# Side chains at the interface of a minibinder and a PadR-domain protein

The starting design is a 70-residue helical minibinder that rests its third and fourth helices against the target, a transcription regulator PadR N-terminal domain-containing protein from Pseudomonadota. All structures and binding effects here are computed, not measured.

Target: MKLSNDPEGKCSGPCHRSGQGRRRSRMLDPGMLRYIVLQHIAQHPRHGYELIKLLEQQSGGIYSPSPGMIYPMLAMLEDLGHVSVILEGNKKLYVITEQGQAFLEQNRAMVVAIEERIATRCSEDAQQIREHLHLLRDAVIQRIQASPLVPEQFQRIKKILEEALTEIQTL

Starting design: GSAEERRERIFERLLADPEIFDRLAARLGPEEARRRLREWFEAIAAHVDEGSLYEEARGHARHEVDRLLQ

Predicted complex (target, then binder):
């Protein structure tokens, strides 16, 4: 029975990860990425920067391709005739072509498999993080219930939690 | 001016955008903010014409600002 996900199939919140520098994610290679990019463009004309945002949202924050990956891929898709470009004032929009739609339909199973891969990975990472958060919460609660905290112990726990919050917010 | 000069003026327009540089610099410091904006800008400029370059680069930079503020 495969109906465990909600209808939207997206991973929200707990899958968040900000990636910088050399290692963005191992979830999608460029060959897989172009299917999902083309799928997003098929749903609605998109700016290049919107595709980066959509992929990050779809993966719950654990995959965010760089401009150096997305824009050459869009150029390749245009060269292949799968997308075209229209201008709306100073805004450049990528629009799927008939060839691009045909490519997606011929490869629908791959698109679905990649979407499920993203959803499964995001759910697994989120579950691990939730488990660690529950363990931390339970440890703090058990310590507080076992005996009163002296002021120094209270300040130490508070500082630990504040520092963790700050570090998480800067990821 | 030359194409390089026009592109640089577009980058300076991005640096002057109140929704972008000041917010990014508040989180990263001005040197890192400028370095990251330049990195994104150059990657986009290689594939996007001058007429659309500012809006594409601003869109991506705004996304990065929003991500840092969440």

From helix 3 and the following loop, binder Trp40, Ala43, Ile44, His47 and Val48 cover a patch formed by target Pro67, Tyr71 and Pro72. On helix 4, binder Glu55 lies against target Asn90, binder Glu56 hydrogen-bonds to target Tyr71, and binder His60 meets target Ile52 and Pro67. Farther along, binder His63 and Arg67 engage the target's own Glu56.

Every edit is on the binder, and each mutant is compared with the reference, meaning the best design so far.

## Mutant 1: His60Phe

His60Phe replaces the imidazole resting on target Ile52 and Pro67 with a nonpolar ring. After this edit, the binder is predicted to bind more loosely.

Phenylalanine keeps both contacts, but binder Trp40 comes off target Pro67. The larger ring may disturb the packing around that shared proline. His60 stays.

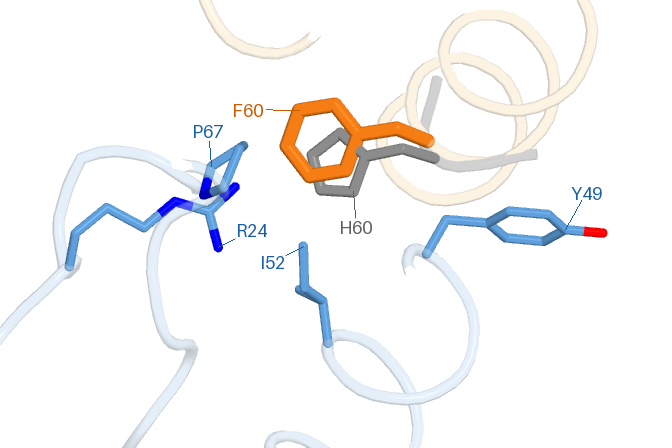
His60Phe, with the old side chain in gray, the new one in orange, and target Arg24, Tyr49, Ile52 and Pro67 in blue. Each close-up shows one of several predicted models, with close polar atoms joined by dashes; the description keeps to bonds found in a majority of the models.

## Mutant 2: Gly51Gln

Binder Gly51, early in helix 4, only grazes target Asn90. The Gly51Gln variant is expected to bind more tightly than the reference, and it is carried forward.

Glutamine brushes target Leu87, Gly89 and Asn90. Elsewhere, binder Glu56 settles against target Tyr71 and binder Glu64 gains a salt bridge to target Arg24. With such light direct contacts, the benefit may come from replacing a flexible glycine and steadying the helix.

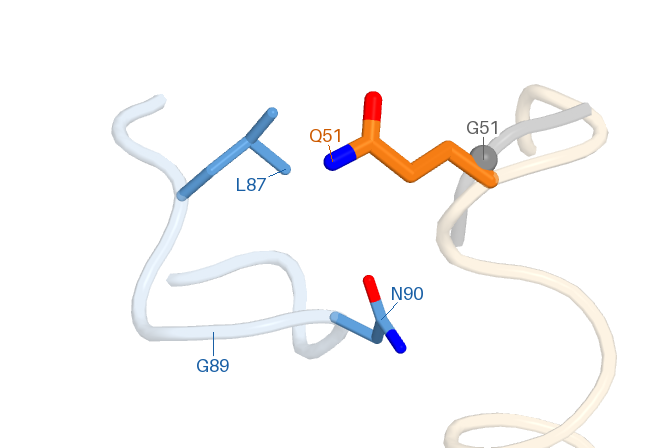
Gly51Gln beside target Leu87, Gly89 and Asn90.

## Mutant 3: Glu64Gln

Glu64Gln neutralizes the helix 4 residue paired with target Arg24. Predicted binding is down against the reference, so the edit is dropped.

Glutamine finds no lasting partner on the target. Since the two side chains are nearly the same size, the charge is probably what matters.

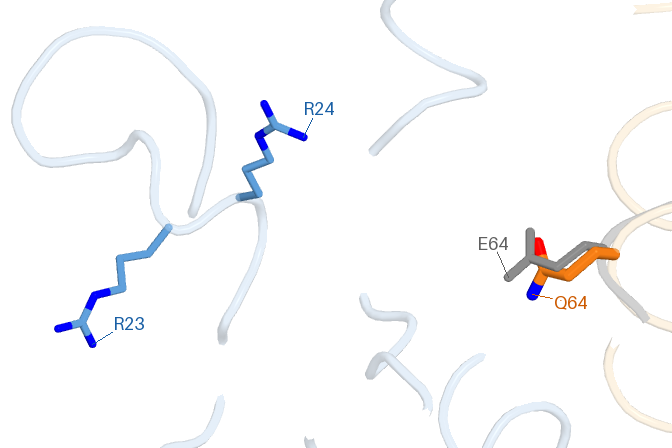
Glu64Gln with target Arg23 and Arg24.

## Mutant 4: Glu56Val

Binder Glu56 lies against target Tyr49 and Tyr71, hydrogen-bonding to the latter and to the backbone of target Gly48. Predicted binding after Glu56Val is sharply reduced.

The mutant has no reliable bound arrangement to inspect. Valine is short and cannot make side-chain hydrogen bonds, which plausibly removes an anchor. The glutamate stays.

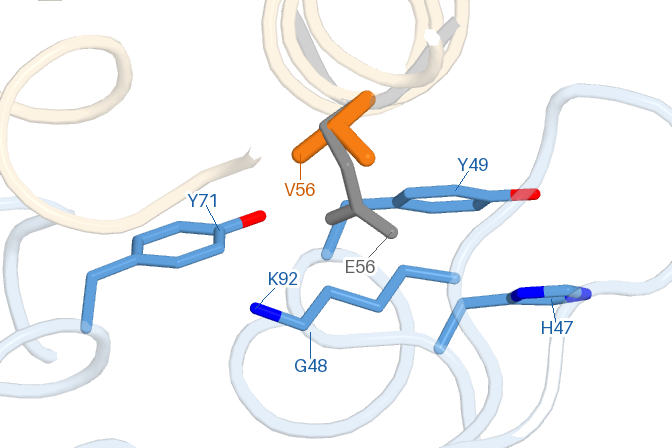
Glu56Val laid onto the reference pose, with target His47, Gly48, Tyr49, Tyr71 and Lys92.

## Mutant 5: Arg67Tyr

Near the end of helix 4, binder Arg67 forms a salt bridge with target Glu56 while sitting close to the like-charged target Arg24. With Arg67Tyr, modelled binding suffers badly.

The binder can no longer be placed with confidence. Losing a long, positive partner for the glutamate presumably costs more than any relief from repulsion. The reference is unchanged.

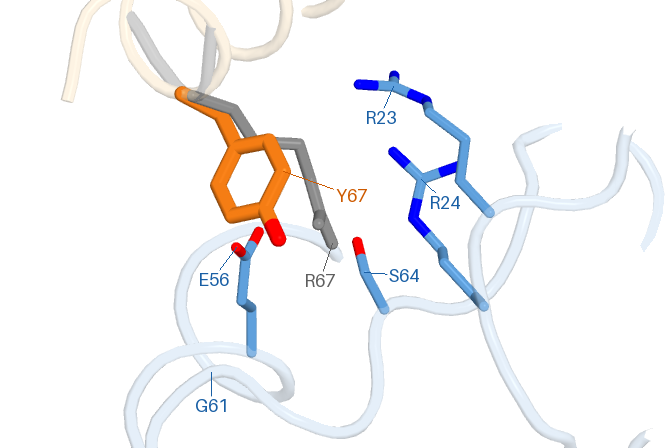
Arg67Tyr laid onto the reference pose, with target Arg23, Arg24, Glu56, Gly61 and Ser64.

## Mutant 6: His47Phe

Binder His47, on helix 3, leans on target Tyr71 and Pro72. All told, the His47Phe variant is predicted to bind more weakly, and it is set aside.

Phenylalanine keeps those contacts and reaches target Ala75, while its backbone hydrogen-bonds to target Lys92. The salt bridge from binder Glu64 to target Arg24 disappears, but nothing at the edited site explains the decline.

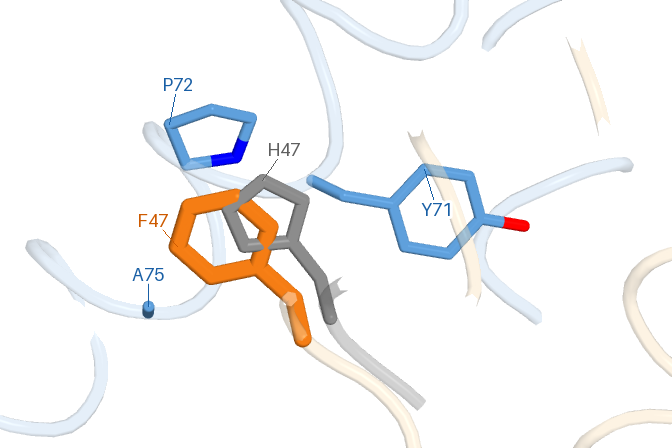
His47Phe with target Tyr71, Pro72 and Ala75.

## Mutant 7: His63Tyr

On helix 4, binder His63 touches target Lys53 and hydrogen-bonds to target Glu56. After His63Tyr, the binder is predicted to bind tighter, making Gly51Gln + His63Tyr the reference.

Tyrosine spreads across target Ile52, Lys53 and Glu56 and hydrogen-bonds to both Glu56 and Ser64 there. A larger ring with a polar tip seems to suit this partly greasy, partly polar surface.

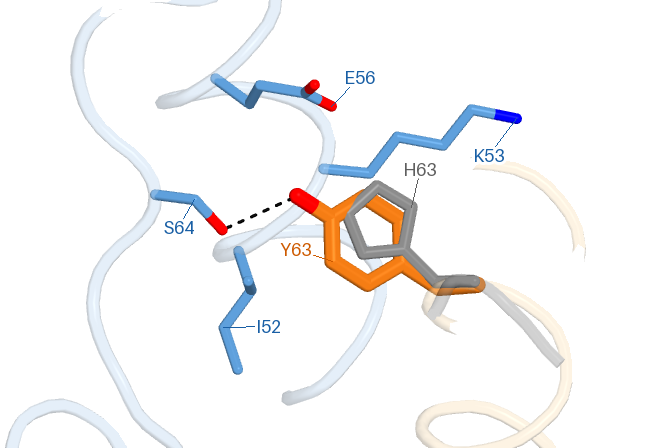
His63Tyr among target Ile52, Lys53, Glu56 and Ser64.

## Mutant 8: His47Phe

His47Phe is now made with Tyr63 present, where the histidine still rests on target Tyr71 and Pro72. This variant is expected to bind less tightly than the reference.

The ring again adds target Ala75, and this time binder His60 loses target Ile52. In both backgrounds a local gain accompanies a loss on helix 4, so phenylalanine may subtly change how the binder sits. His47 is retained.

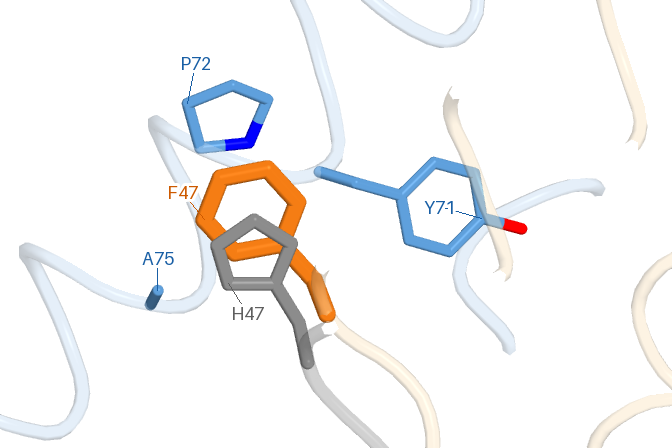
His47Phe near target Tyr71, Pro72 and Ala75.

## Mutant 9: Glu56Val

Binder Glu56 now hydrogen-bonds to target Tyr71 and the backbones of target Gly48 and Tyr49. With Glu56Val on this binder, computed binding is far down against the reference.

Again no dependable pose emerges. Tyr63 apparently cannot make up for losing this polar anchor, and the edit is discarded.

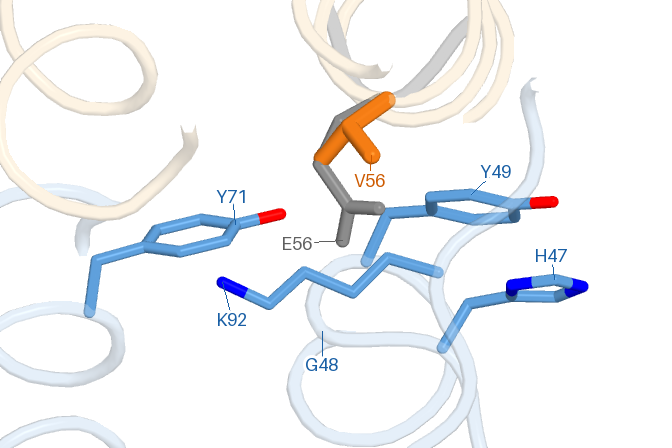
Glu56Val superimposed on the reference pose, with target His47, Gly48, Tyr49, Tyr71 and Lys92.

## Mutant 10: Arg67Glu

Arg67Glu reverses the charge of a residue that, in this reference, lies against target Glu56. Expected binding after the edit is greatly reduced.

The bound geometry is uncertain, but an acid here would probably repel the target's glutamate. Together with Arg67Tyr, this suggests a preference for a long, positive side chain. Arg67 stays.

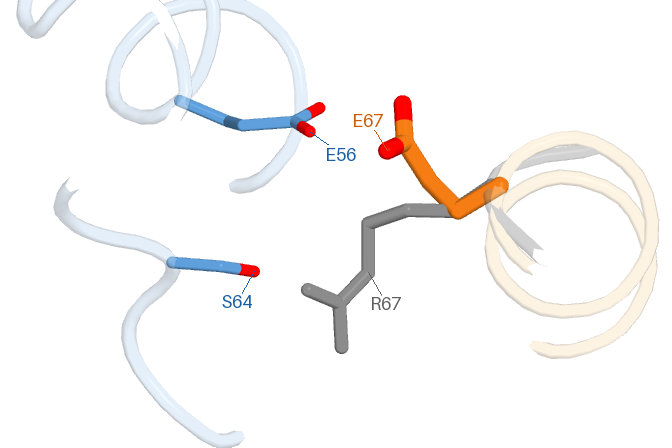
Arg67Glu superimposed on the reference pose, with target Glu56 and Ser64.

## Mutant 11: Glu55Lys

Binder Glu55, on helix 4, sits against target Asn90 and Lys91. With Glu55Lys, predicted binding suffers heavily, and the edit is not kept.

No convincing complex is found. Repulsion between the new lysine and target Lys91 is a reasonable guess at the cause.

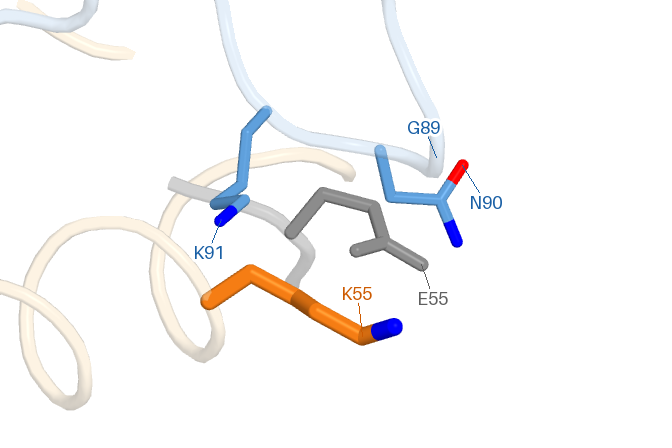
Glu55Lys with target Gly89, Asn90 and Lys91.

## Mutant 12: Tyr63Lys

Tyr63Lys puts a flexible, positive side chain in place of the ring that contacts target Ile52, Lys53, Glu56 and Ser64. All told, the variant is expected to bind far more weakly.

Its placement is unresolved. Lysine could in principle pair with target Glu56, but it would also neighbor target Lys53, and it lacks the flat face that histidine and tyrosine share. Either could matter. Tyr63 remains.

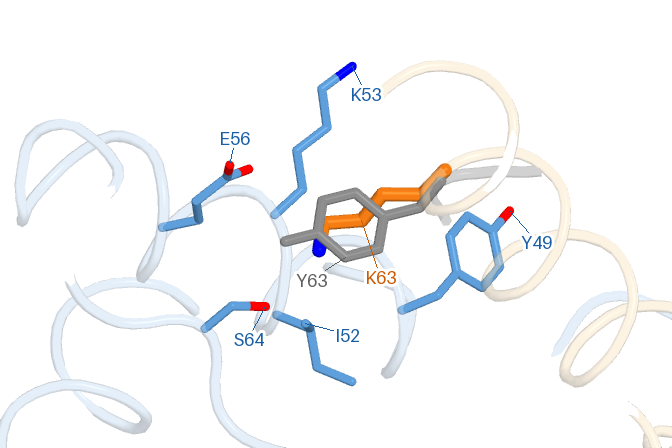
Tyr63Lys laid onto the reference pose, with target Tyr49, Ile52, Lys53, Glu56 and Ser64.

## Mutant 13: His60Val

His60Val puts a small, branched residue where histidine meets target Ile52 and Pro67. After this edit, the binder is predicted to bind much more loosely.

Valine keeps target Pro67 but trades Ile52 for Tyr49 and Tyr71. Binder Glu56 also switches its hydrogen bonding from the backbone of target Gly48 and Tyr49 to that of Lys92. Since phenylalanine falls short too, the site may need histidine's particular size and polarity. The reference stands.

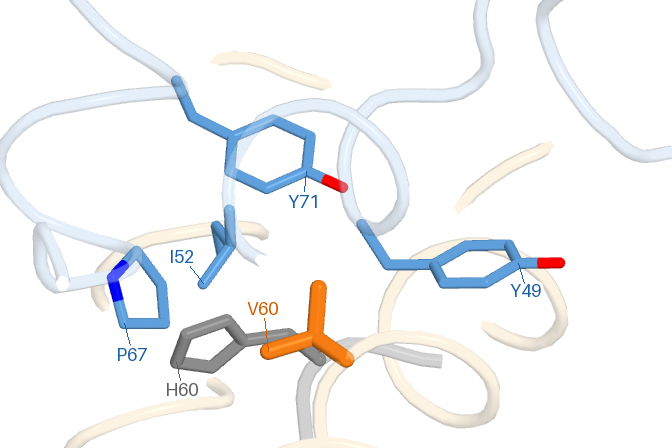
His60Val with target Tyr49, Ile52, Pro67 and Tyr71.

## Mutant 14: Trp40Ile

Binder Trp40, on helix 3, covers target Pro67. The Trp40Ile variant is expected to bind far less tightly than the reference, so tryptophan stays.

Isoleucine makes no stable contact, the binder shifts, and binder His47 leaves target Pro72. Aromatic faces pack well against proline rings, and isoleucine is probably too short to stand in.

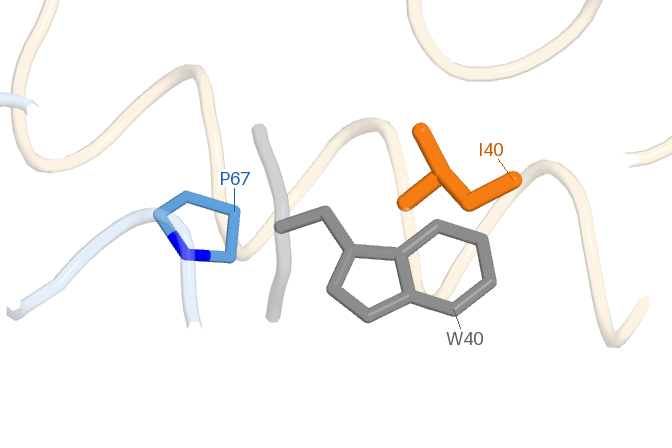
Trp40Ile beside target Pro67.

## Mutant 15: Gly59Ala

Binder Gly59, midway along helix 4, scarcely reaches target Tyr49. With Gly59Ala on the binder, predicted binding is up against the reference, and the edit is kept.

The added methyl group fits against target Tyr49 and Lys91, likely filling a small gap while stabilizing the helix. Binder Glu56 leaves target Gly48 and Tyr49 for Lys91 and the backbone of Lys92. A similar switch accompanies His60Val, so it does not explain either outcome by itself.

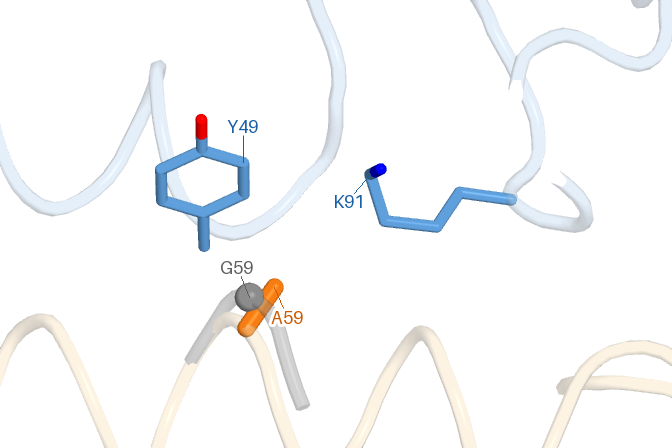
Gly59Ala with target Tyr49 and Lys91.

## Mutant 16: Ser52Val

Binder Ser52, early in helix 4, lightly brushes target Leu87 and Asn90. Modelled binding after Ser52Val is strongly reduced, and serine is retained.

Valine presses against target Asn90 and Lys92, while the backbone of binder His47 loses its hydrogen bond to that lysine. A branched, nonpolar group may crowd this polar corner.

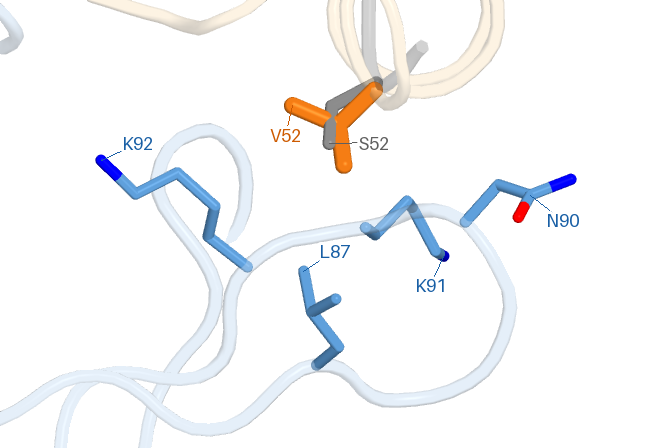
Ser52Val with target Leu87, Asn90, Lys91 and Lys92.

## What this target wants from a binder

The best design is Gly51Gln + Gly59Ala + His63Tyr. It is predicted to bind far better than the start, with a confidently modelled interface.

Final design: GSAEERRERIFERLLADPEIFDRLAARLGPEEARRRLREWFEAIAAHVDEQSLYEEARAHARYEVDRLLQ

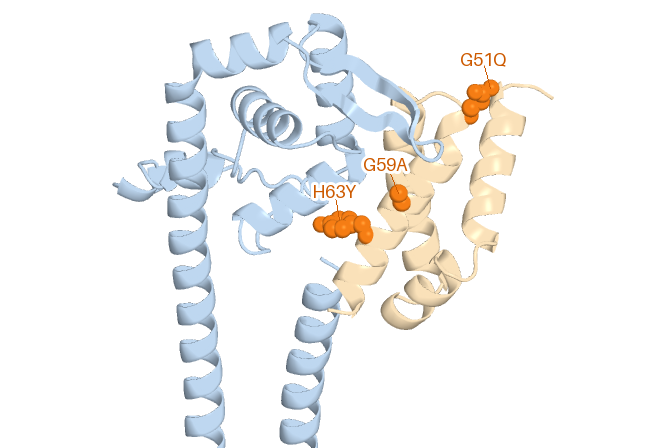
The final complex, with the target in pale blue, the binder in pale orange, and the side chains that differ from the start as orange spheres.

Over target Pro67, Tyr71 and Pro72, the predictions favor a large aromatic at binder position 40 and histidines at 47 and 60. Binder Ala43, Ile44 and Val48 complete that cover, though they are untested. On helix 4, the favored choices are glutamine over glycine at 51, alanine at 59, and a tyrosine at 63 that both packs and hydrogen-bonds.

The predictions also favor complementary charges: binder glutamates at 55 and 56 by target Lys91 and Lys92, and arginine at 67 by target Glu56. Glutamate is preferred to glutamine at binder position 64, although its salt bridge is absent from the final model.

They argue against reversing the charge at binder position 55 or 67, putting tyrosine at 67, removing the ring at 40, 60 or 63, and placing valine at 52 or 56. They also disfavor phenylalanine at 47 or 60, even where it touches more of the target.